# Binding a lipoate–protein ligase with an 80-residue minibinder: a walk through the swaps

Target, an archaeal lipoate–protein ligase (possibly one domain of it): MTGNARLKVPGGKMIEAEVELEGKLIRYVRITGDFYFHPEEELEELEETLKGAPIHALYELVEKFLKEKKVTLVGIDAKDIVKVILNAAGQRD

Starting binder: SRYRFSGASEKTSEELGEFARLLESGVSAEEAQRILENTIAFLKENGYTPDVNVTVAEDTDFIKVLKAMLSQYDITMEEQ

Predicted structure:
């Protein structure tokens, strides 16, 4: 039931996601990679925020989180985070 | 100059030094975003790859962001 995907972002950075869904809801997500995400503790907070969220609202929730928590990104952006999570969700079996 | 840029030519290092000075001049996050985008465009025009994405938030250390960005071009920025 856990899906996994990796995405090579233009610019040589890698982002990886592990995802479990329950129906249309995110049960669990883990995001890793060699990108700059600051404050560092907010990445785990993002993962917690996404628990229980509908997969169709993913982009809106990620964008809102990054803006409200004042997250600085280098090597990835919000669309990359969303894309790797959606790819991971599609790799579930 | 205040910074050394290992992995860049001398002429490129001079321009990167100018961008660093602008980032230190008391700019807003919106202004810093534009300066960093201009830095990326400059590097691309001068043959440096890859094409790096950056998103800068308020209350960010802009020099730390520049260092992180440059490392993706294999350029090491050090304070002198």
């Amino acid at each position: 039931m856990t899906g996994n995907a990796r995405l090579k972002v233009p610019g040589g950075k890698m982002i990886e996601a592990e995802v479990e869904l329950e129906g249309k809801l995110i049960r669990y997500v883990r995001i890793t990679g060699d990108f700059y995400f600051h404050p560092e503790e907010e990445l785990e907070e993002l993962e917690e925020t996404l628990k229980g969220a509908p997969i169709h609202a993913l982009y809106e929730l990620v964008e809102k989180f990054l803006k409200e928590k004042k997250v600085t990104l280098v090597g990835i952006d919000a669309k990359d985070i969303v894309k790797v999570i959606l790819n991971a969700a599609g790799q579930r079996d | 100059s205040r910074y050394r840029f290992s992995g860049a030519s001398e002429k490129t290092s001079e321009e990167l030094g100018e961008f660093a000075r602008l980032l230190e001049s008391g700019v807003s996050a919106e202004e810093a975003q534009r300066i960093l985008e201009n830095t990326i465009a400059f590097l691309k025009e001068n043959g440096y790859t890859p094409d790096v994405n950056v998103t800068v938030a308020e209350d960010t250390d802009f020099i730390k962001v520049l260092k992180a960005m440059l490392s993706q071009y294999d350029i090491t920025m050090e304070e002198q």

The target belongs to an enzyme family that attaches lipoate to proteins. The site combines a strand and loop running from Lys70 to Asp77, a glycine-containing loop at Pro10 and Gly11 with Lys13 just beyond it, and a patch around Tyr36 and His38. Its chemistry is mixed: Lys13 and Lys70 are positively charged, Val74 is greasy, Tyr36 is aromatic, and much backbone is open to hydrogen bonding.

The starting binder met this site with two segments. In the first, residues 50 to 60, Pro50 touched the target's Gly11, the backbones of Asn53 and Thr55 bonded to those of Gly75 and Leu73, Ala57 sat against Lys70, and Asp59 formed a salt bridge with Lys70. In the second, helix 3, Ala68 met Tyr36, Met69 met Val74, and Gln72 reached Lys13 and Gly75.

Everything here, structures and outcomes alike, was computed by a prediction model; nobody measured binding.

## 1. T55N and A57T

The complex between the target and the T55N, A57T variant was predicted to bind less tightly than the best design so far, which here was the starting design. Thr55 lies in the binder's strand 2, where its backbone bonded to the target's Leu73. Ala57, in the loop after it, rested on Lys70 and used its backbone to bond to Thr72. The model gave no reliable placement for the variant, so its new contacts can't be read. Both swaps changed size or polarity beside the target's strand, which may have disturbed the fit, but the pair can't be separated. The starting design was kept.

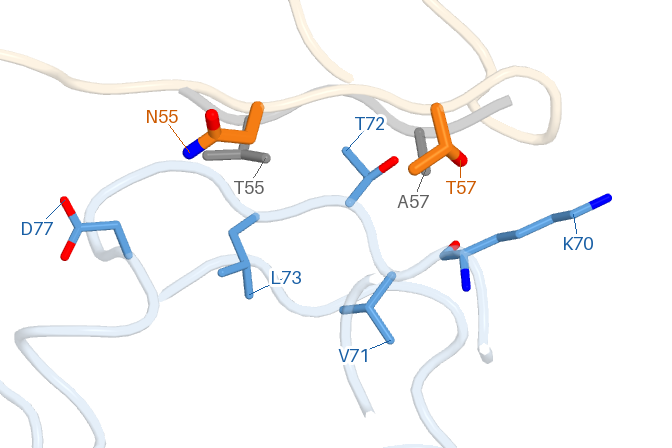
T55N and A57T laid onto the earlier design's pose, with the old side chains gray, the new ones orange, and the target's Lys70, Val71, Thr72, Leu73 and Asp77 blue. Each close-up shows one of several predicted models, with close polar atoms joined by dashes; the description keeps to bonds found in a majority of the models.

## 2. E58L

E58L is worth a look, because it was predicted to impair binding to the target. Glu58 is a binder loop residue that only grazed the target's Lys70. Leucine is greasy and uncharged, so the swap removed a negative charge near a positive one, a plausible reason for the loss. The variant had no trustworthy pose to confirm it. The starting design stayed in place.

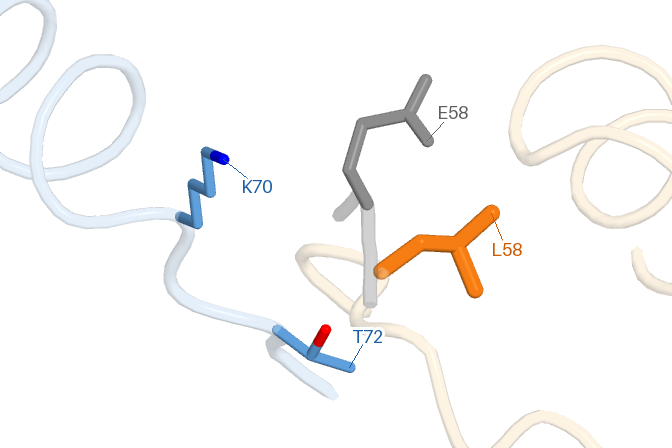
E58L laid onto the earlier design's pose, beside the target's Lys70 and Thr72.

## 3. V52F and V56S

If I had to sum up V52F with V56S in a word, it'd be worse, as a prediction. Val52, in a binder loop, lightly touched the target's Val74, and Val56, in strand 2, lightly touched Thr72. Phenylalanine is much larger than valine, while serine is smaller and polar. One swap may have crowded the site and the other given up greasy surface, but the model settled on no dependable pose, and the two were never tested apart. The starting design was kept again.

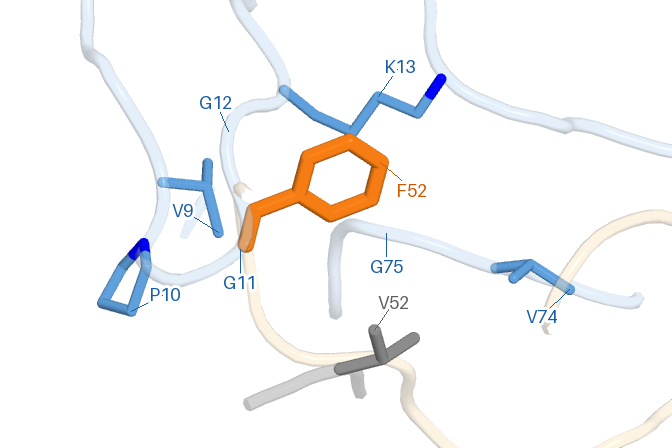
V52F laid onto the earlier design's pose, near the target's Val9, Pro10, Gly11, Gly12, Lys13, Val74 and Gly75.

## 4. K64E and A68L

The complex between the target and the K64E, A68L variant was predicted to bind about as tightly as the best design so far. Both residues are in the binder's helix 3. Lys64 had brushed the target's Tyr36 and His38, and Glu64 held no steady contact. Leu68 stayed against Tyr36, as Ala68 had. Elsewhere, binder Asp51 gained a backbone bond with Gly11, while Met69 lost Val74 and Gln72 lost its bond to Gly75's backbone. Gains and losses may have roughly cancelled. A tie replaced nothing, so the starting design remained the base.

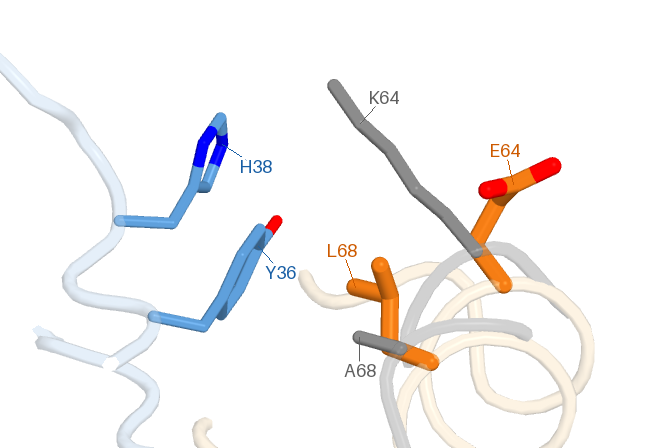
K64E and A68L at the target's Tyr36 and His38.

## 5. D59A and Q72E

The D59A, Q72E pair is worth a look, because it was predicted to impair binding to the target. Asp59, in a binder loop, had formed a salt bridge with the target's Lys70, which alanine can't do. Gln72, in helix 3, had rested on Lys13 and bonded through its side chain to Gly75's backbone. An acid near Lys13 sounds reasonable on charge alone, so the lost Asp59 bridge may be the larger cost. With no dependable pose and two swaps at once, that stays a guess. The starting design carried on.

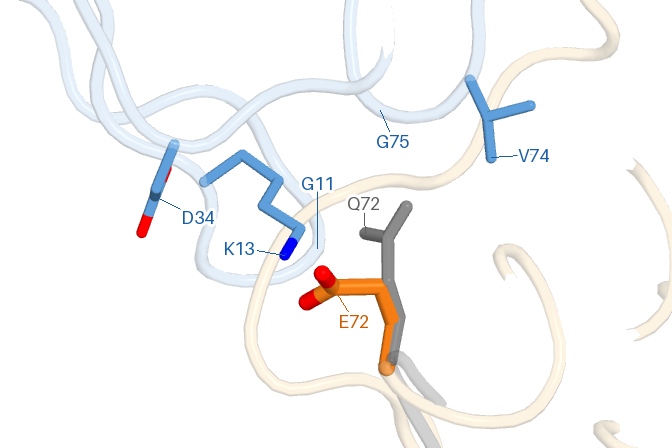
Q72E laid onto the earlier design's pose, near the target's Gly11, Lys13, Asp34, Val74 and Gly75.

## 6. T55H and Q72H

If I had to sum up T55H with Q72H in a word, it'd be better, and by a large predicted margin. His55 kept the backbone bond to the target's Leu73. His72 touched Lys13 and Gly75, and its side chain now bonded to the backbone of Pro10 instead of Gly75. Binder Glu58 also gained a salt bridge with Lys70, and Ala68 reached Val74. Histidine's ring offers both a flat surface and polar atoms, which may suit this loop, though the pair shares the credit. This variant became the best design so far.

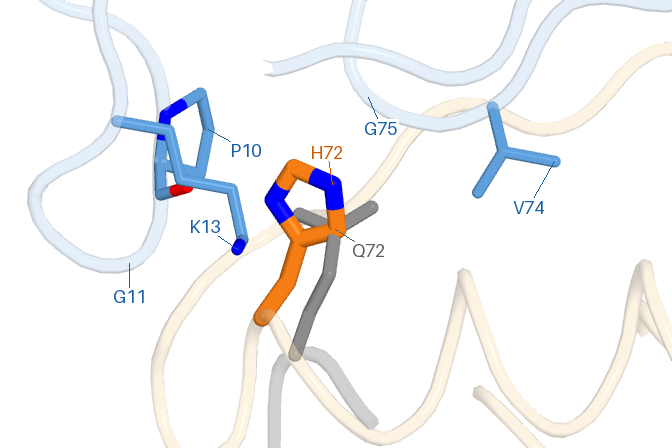
Q72H near the target's Pro10, Gly11, Lys13, Val74 and Gly75.

## 7. H55I and K64I

The complex between the target and the H55I, K64I variant was predicted to bind less tightly than the best design so far. Ile55 kept the backbone bond to the target's Leu73 and added side-chain contact with it. Ile64, in helix 3, pressed on Tyr36, which Lys64 had only skimmed, but neighboring Val65 let go of Tyr36. The contacts don't explain the drop, since the greasy swaps gained about as much as was lost. The T55H, Q72H design was kept.

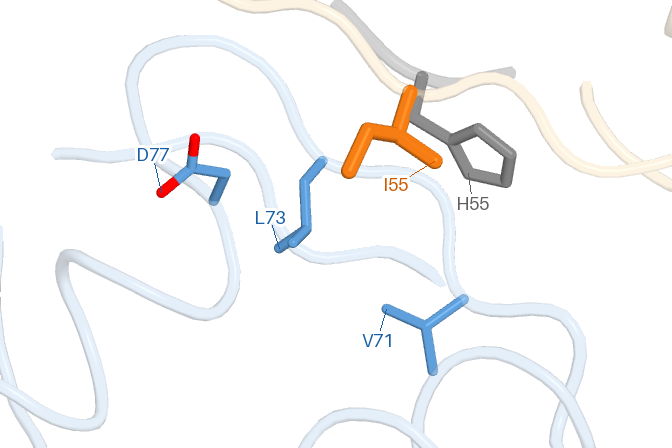
H55I beside the target's Val71, Leu73 and Asp77.

## 8. A68V

A68V is worth a look, because it wasn't predicted to move binding to the target noticeably. Ala68, in the binder's helix 3, touched the target's Tyr36 and Val74, and Val68 touched both too. Val65 lost Tyr36, and His72 lost Gly75. Valine is only a little larger and just as greasy, so this spot probably has room for it, with no net gain. The best design so far was unchanged.

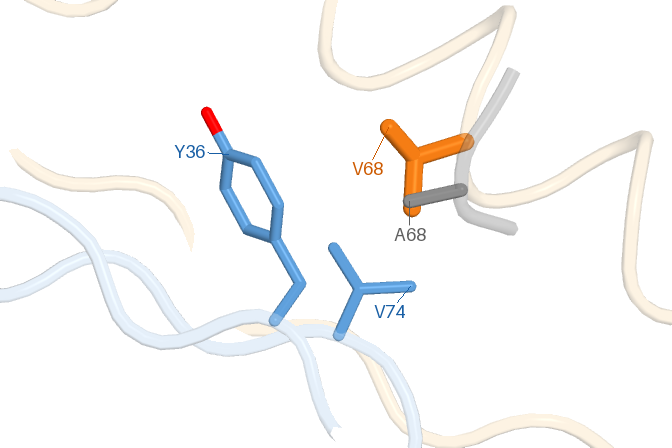
A68V against the target's Tyr36 and Val74.

## 9. H72E

If I had to sum up H72E in a word, it'd be worse, as a prediction. His72 had bonded to the backbone of the target's Pro10 and rested on Lys13 and Gly75. Glu72 formed a salt bridge with Lys13 but lost Pro10 and Gly75, and Ala68 lost Val74. One new charge pair apparently didn't repay those losses. This was a single swap, so the result belongs to position 72 alone. Histidine stayed.

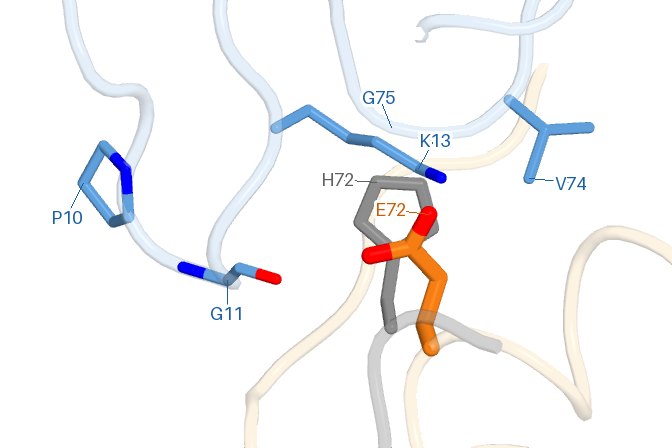
H72E near the target's Pro10, Gly11, Lys13, Val74 and Gly75.

## 10. A57L

The complex between the target and the A57L variant was predicted to bind far less tightly than the best design so far. Ala57 sat on the target's Lys70 while its backbone bonded to Thr72. Leucine is much bulkier, and it probably can't fit that close to the strand. The model found no reliable pose, so the clash is inferred, not seen. Alanine was retained.

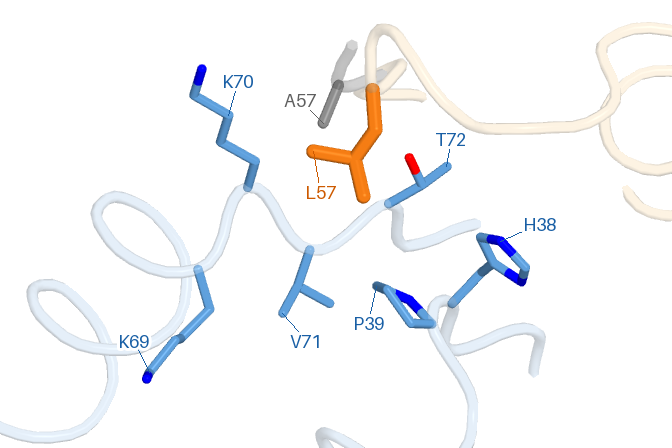
A57L near the target's His38, Pro39, Lys69, Lys70, Val71 and Thr72.

## 11. P50S and V52S

The P50S, V52S pair is worth a look, because it was predicted to impair binding to the target badly. In the best design so far, binder Pro50 rested on the target's Pro10, and Val52 lightly touched Val74 and Gly75. Serine is small and polar, so both swaps stripped greasy surface from this loop, a likely reason for the fall. No dependable pose emerged, and the shares of the two swaps are unknown. Neither was carried forward.

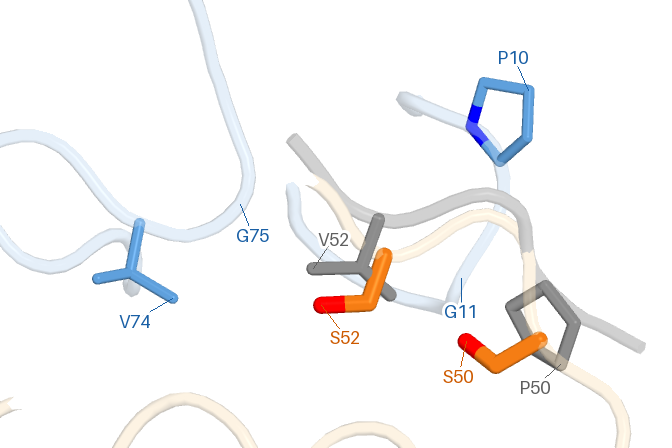
P50S and V52S near the target's Pro10, Gly11, Val74 and Gly75.

## 12. P50K and N53Q

If I had to sum up P50K with N53Q in a word, it'd be neutral, as a prediction. Lys50 touched the target's Gly11 where Pro50 had touched Pro10. Gln53 kept the backbone bond with Gly75 but lost Asn53's hydrogen bond to Asp77. Val65 also lost Tyr36, and His72 lost its bond to Pro10's backbone. The contacts alone would have suggested a drop, so they don't explain the tie. The best design so far stood.

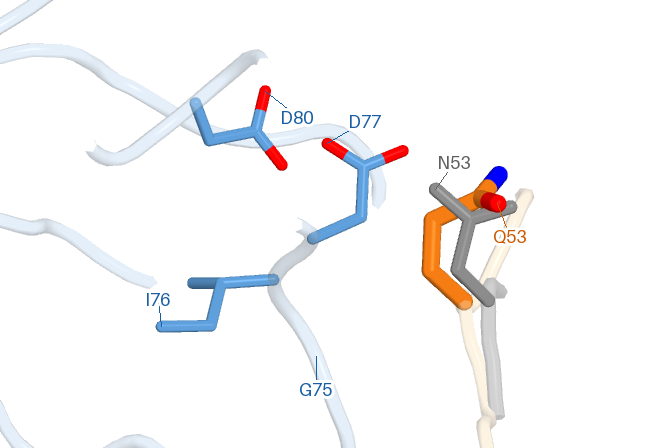
N53Q near the target's Gly75, Ile76, Asp77 and Asp80.

## 13. P50R

The complex between the target and the P50R variant was predicted to bind more tightly than the best design so far. Arg50 stayed against the target's Pro10, as Pro50 had. Val52 and His72 now touched Pro10 as well, and His72 gained a backbone bond with Gly11. Arginine's long side chain may help cover this loop, though much of the new contact came from its neighbors. P50R was carried forward.

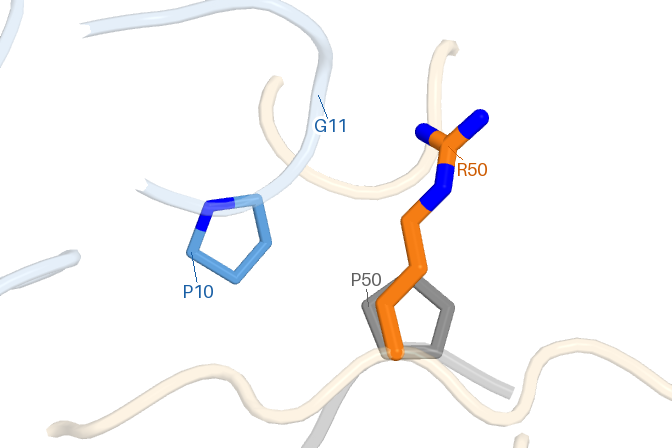
P50R at the target's Pro10 and Gly11.

## 14. A57L and H72Y

The A57L, H72Y pair is worth a look, because it was predicted to impair binding to the target severely. Ala57 held Lys70 and Thr72 as before, and His72 held Pro10, Gly11, Lys13 and Gly75. No reliable pose came out for the variant. A57L had already been predicted to do great harm alone, so its bulk may account for much of this result. What tyrosine does at position 72 can't be told from here. The P50R design was kept.

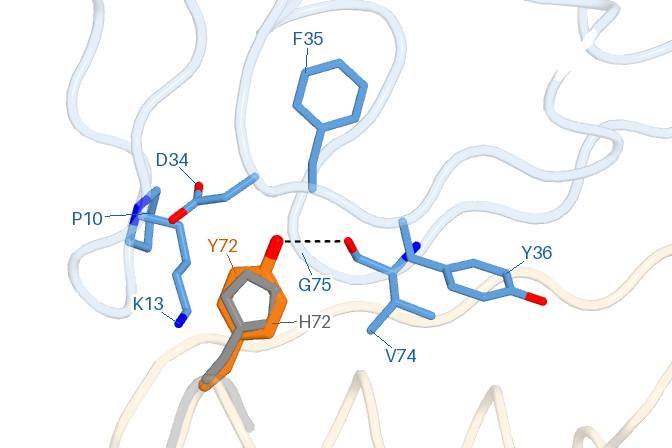
H72Y near the target's Pro10, Lys13, Asp34, Phe35, Tyr36, Val74 and Gly75.

## 15. E18R and K64P

If I had to sum up E18R with K64P in a word, it'd be better, as a prediction. Residue 18, in the binder's helix 1, had no steady target contact before or after. Pro64 skimmed the target's Tyr36 just as Lys64 had. Val65 gained Thr72, but Thr60 lost its contacts with Thr72, and His72 lost its backbone bond with Gly11. The contacts don't explain the gain, and the swaps weren't separated. Both were carried forward.

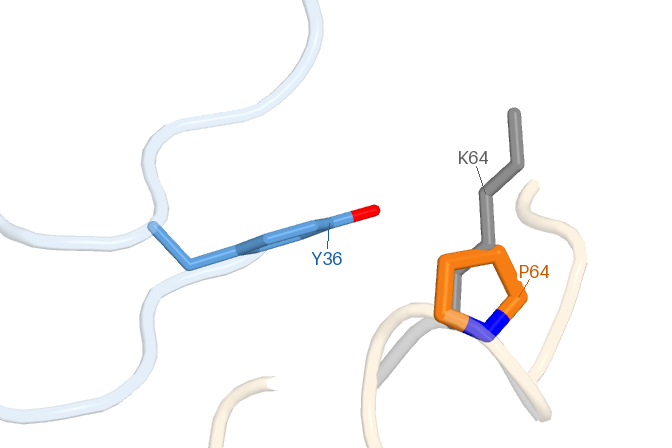
K64P beside the target's Tyr36.

## 16. D61P and D74G

The complex between the target and the D61P, D74G variant was predicted to bind less tightly than the best design so far. Both positions are in binder loops. Asp61 had no steady contact, and Pro61 touched the target's His38. Asp74 had grazed Gly11, and Gly74 did not. Val54 gained Val74 and Thr60 regained Thr72, but Met69 lost Val74 and His72 lost Pro10. Those losses may have outweighed the gains. Neither swap was kept.

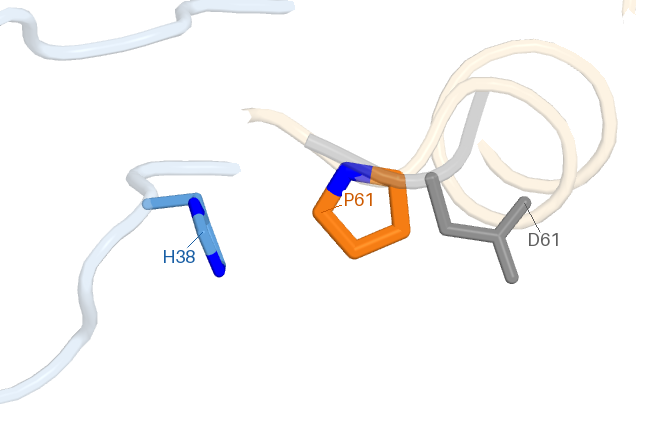
D61P beside the target's His38.

## The design that came out ahead

The best design overall was the one carrying E18R, P50R, T55H, K64P and Q72H, predicted to bind far more tightly than the start: SRYRFSGASEKTSEELGRFARLLESGVSAEEAQRILENTIAFLKENGYTRDVNVHVAEDTDFIPVLKAMLSHYDITMEEQ

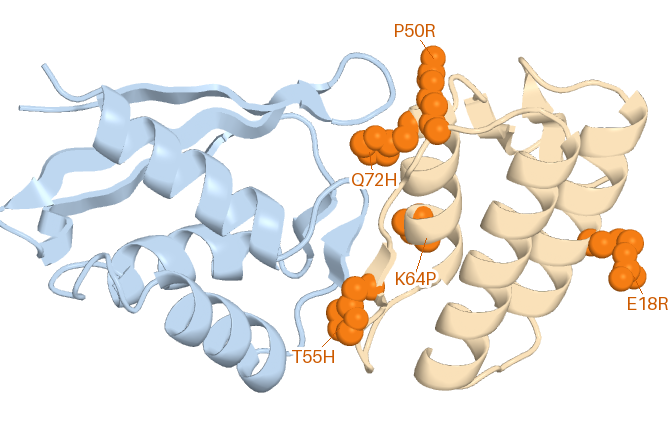
The whole final complex, with the target pale blue, the binder pale orange, and the side chains that differ from the start as orange spheres.

## What this target wants from a binder

The predictions favor a binder segment that bonds through its backbone to the target's Leu73, Thr72 and Gly75, as residues 55, 57 and 53 do. Position 57 wants a small side chain: leucine alone was predicted to do great harm, and threonine came with a loss in a pair. Histidine at 55 arrived with the largest gain, but never by itself.

Near Lys70, keep negative charge. Glu58 ends up in a salt bridge there, and replacing it with leucine was predicted to hurt.

At the Pro10 loop, the predictions favor arginine at 50 and histidine at 72. Glutamate at 72 looked worse even though it paired with Lys13, so matching charge isn't enough there. Valine at 52 is probably best left alone, since both variants that changed it fell, each with a second swap.

Against Tyr36 and Val74, helix 3 wants modest greasy side chains. Position 68 tolerated valine and, in a pair, leucine, with no gain from either. Position 64 touches little, and its results always came with another swap, so proline there is only a tentative choice.

Avoid bulk against the Lys70 to Thr72 strand, avoid small polar replacements in the loop facing Pro10, and be wary of changes that loosen residue 72 from Pro10.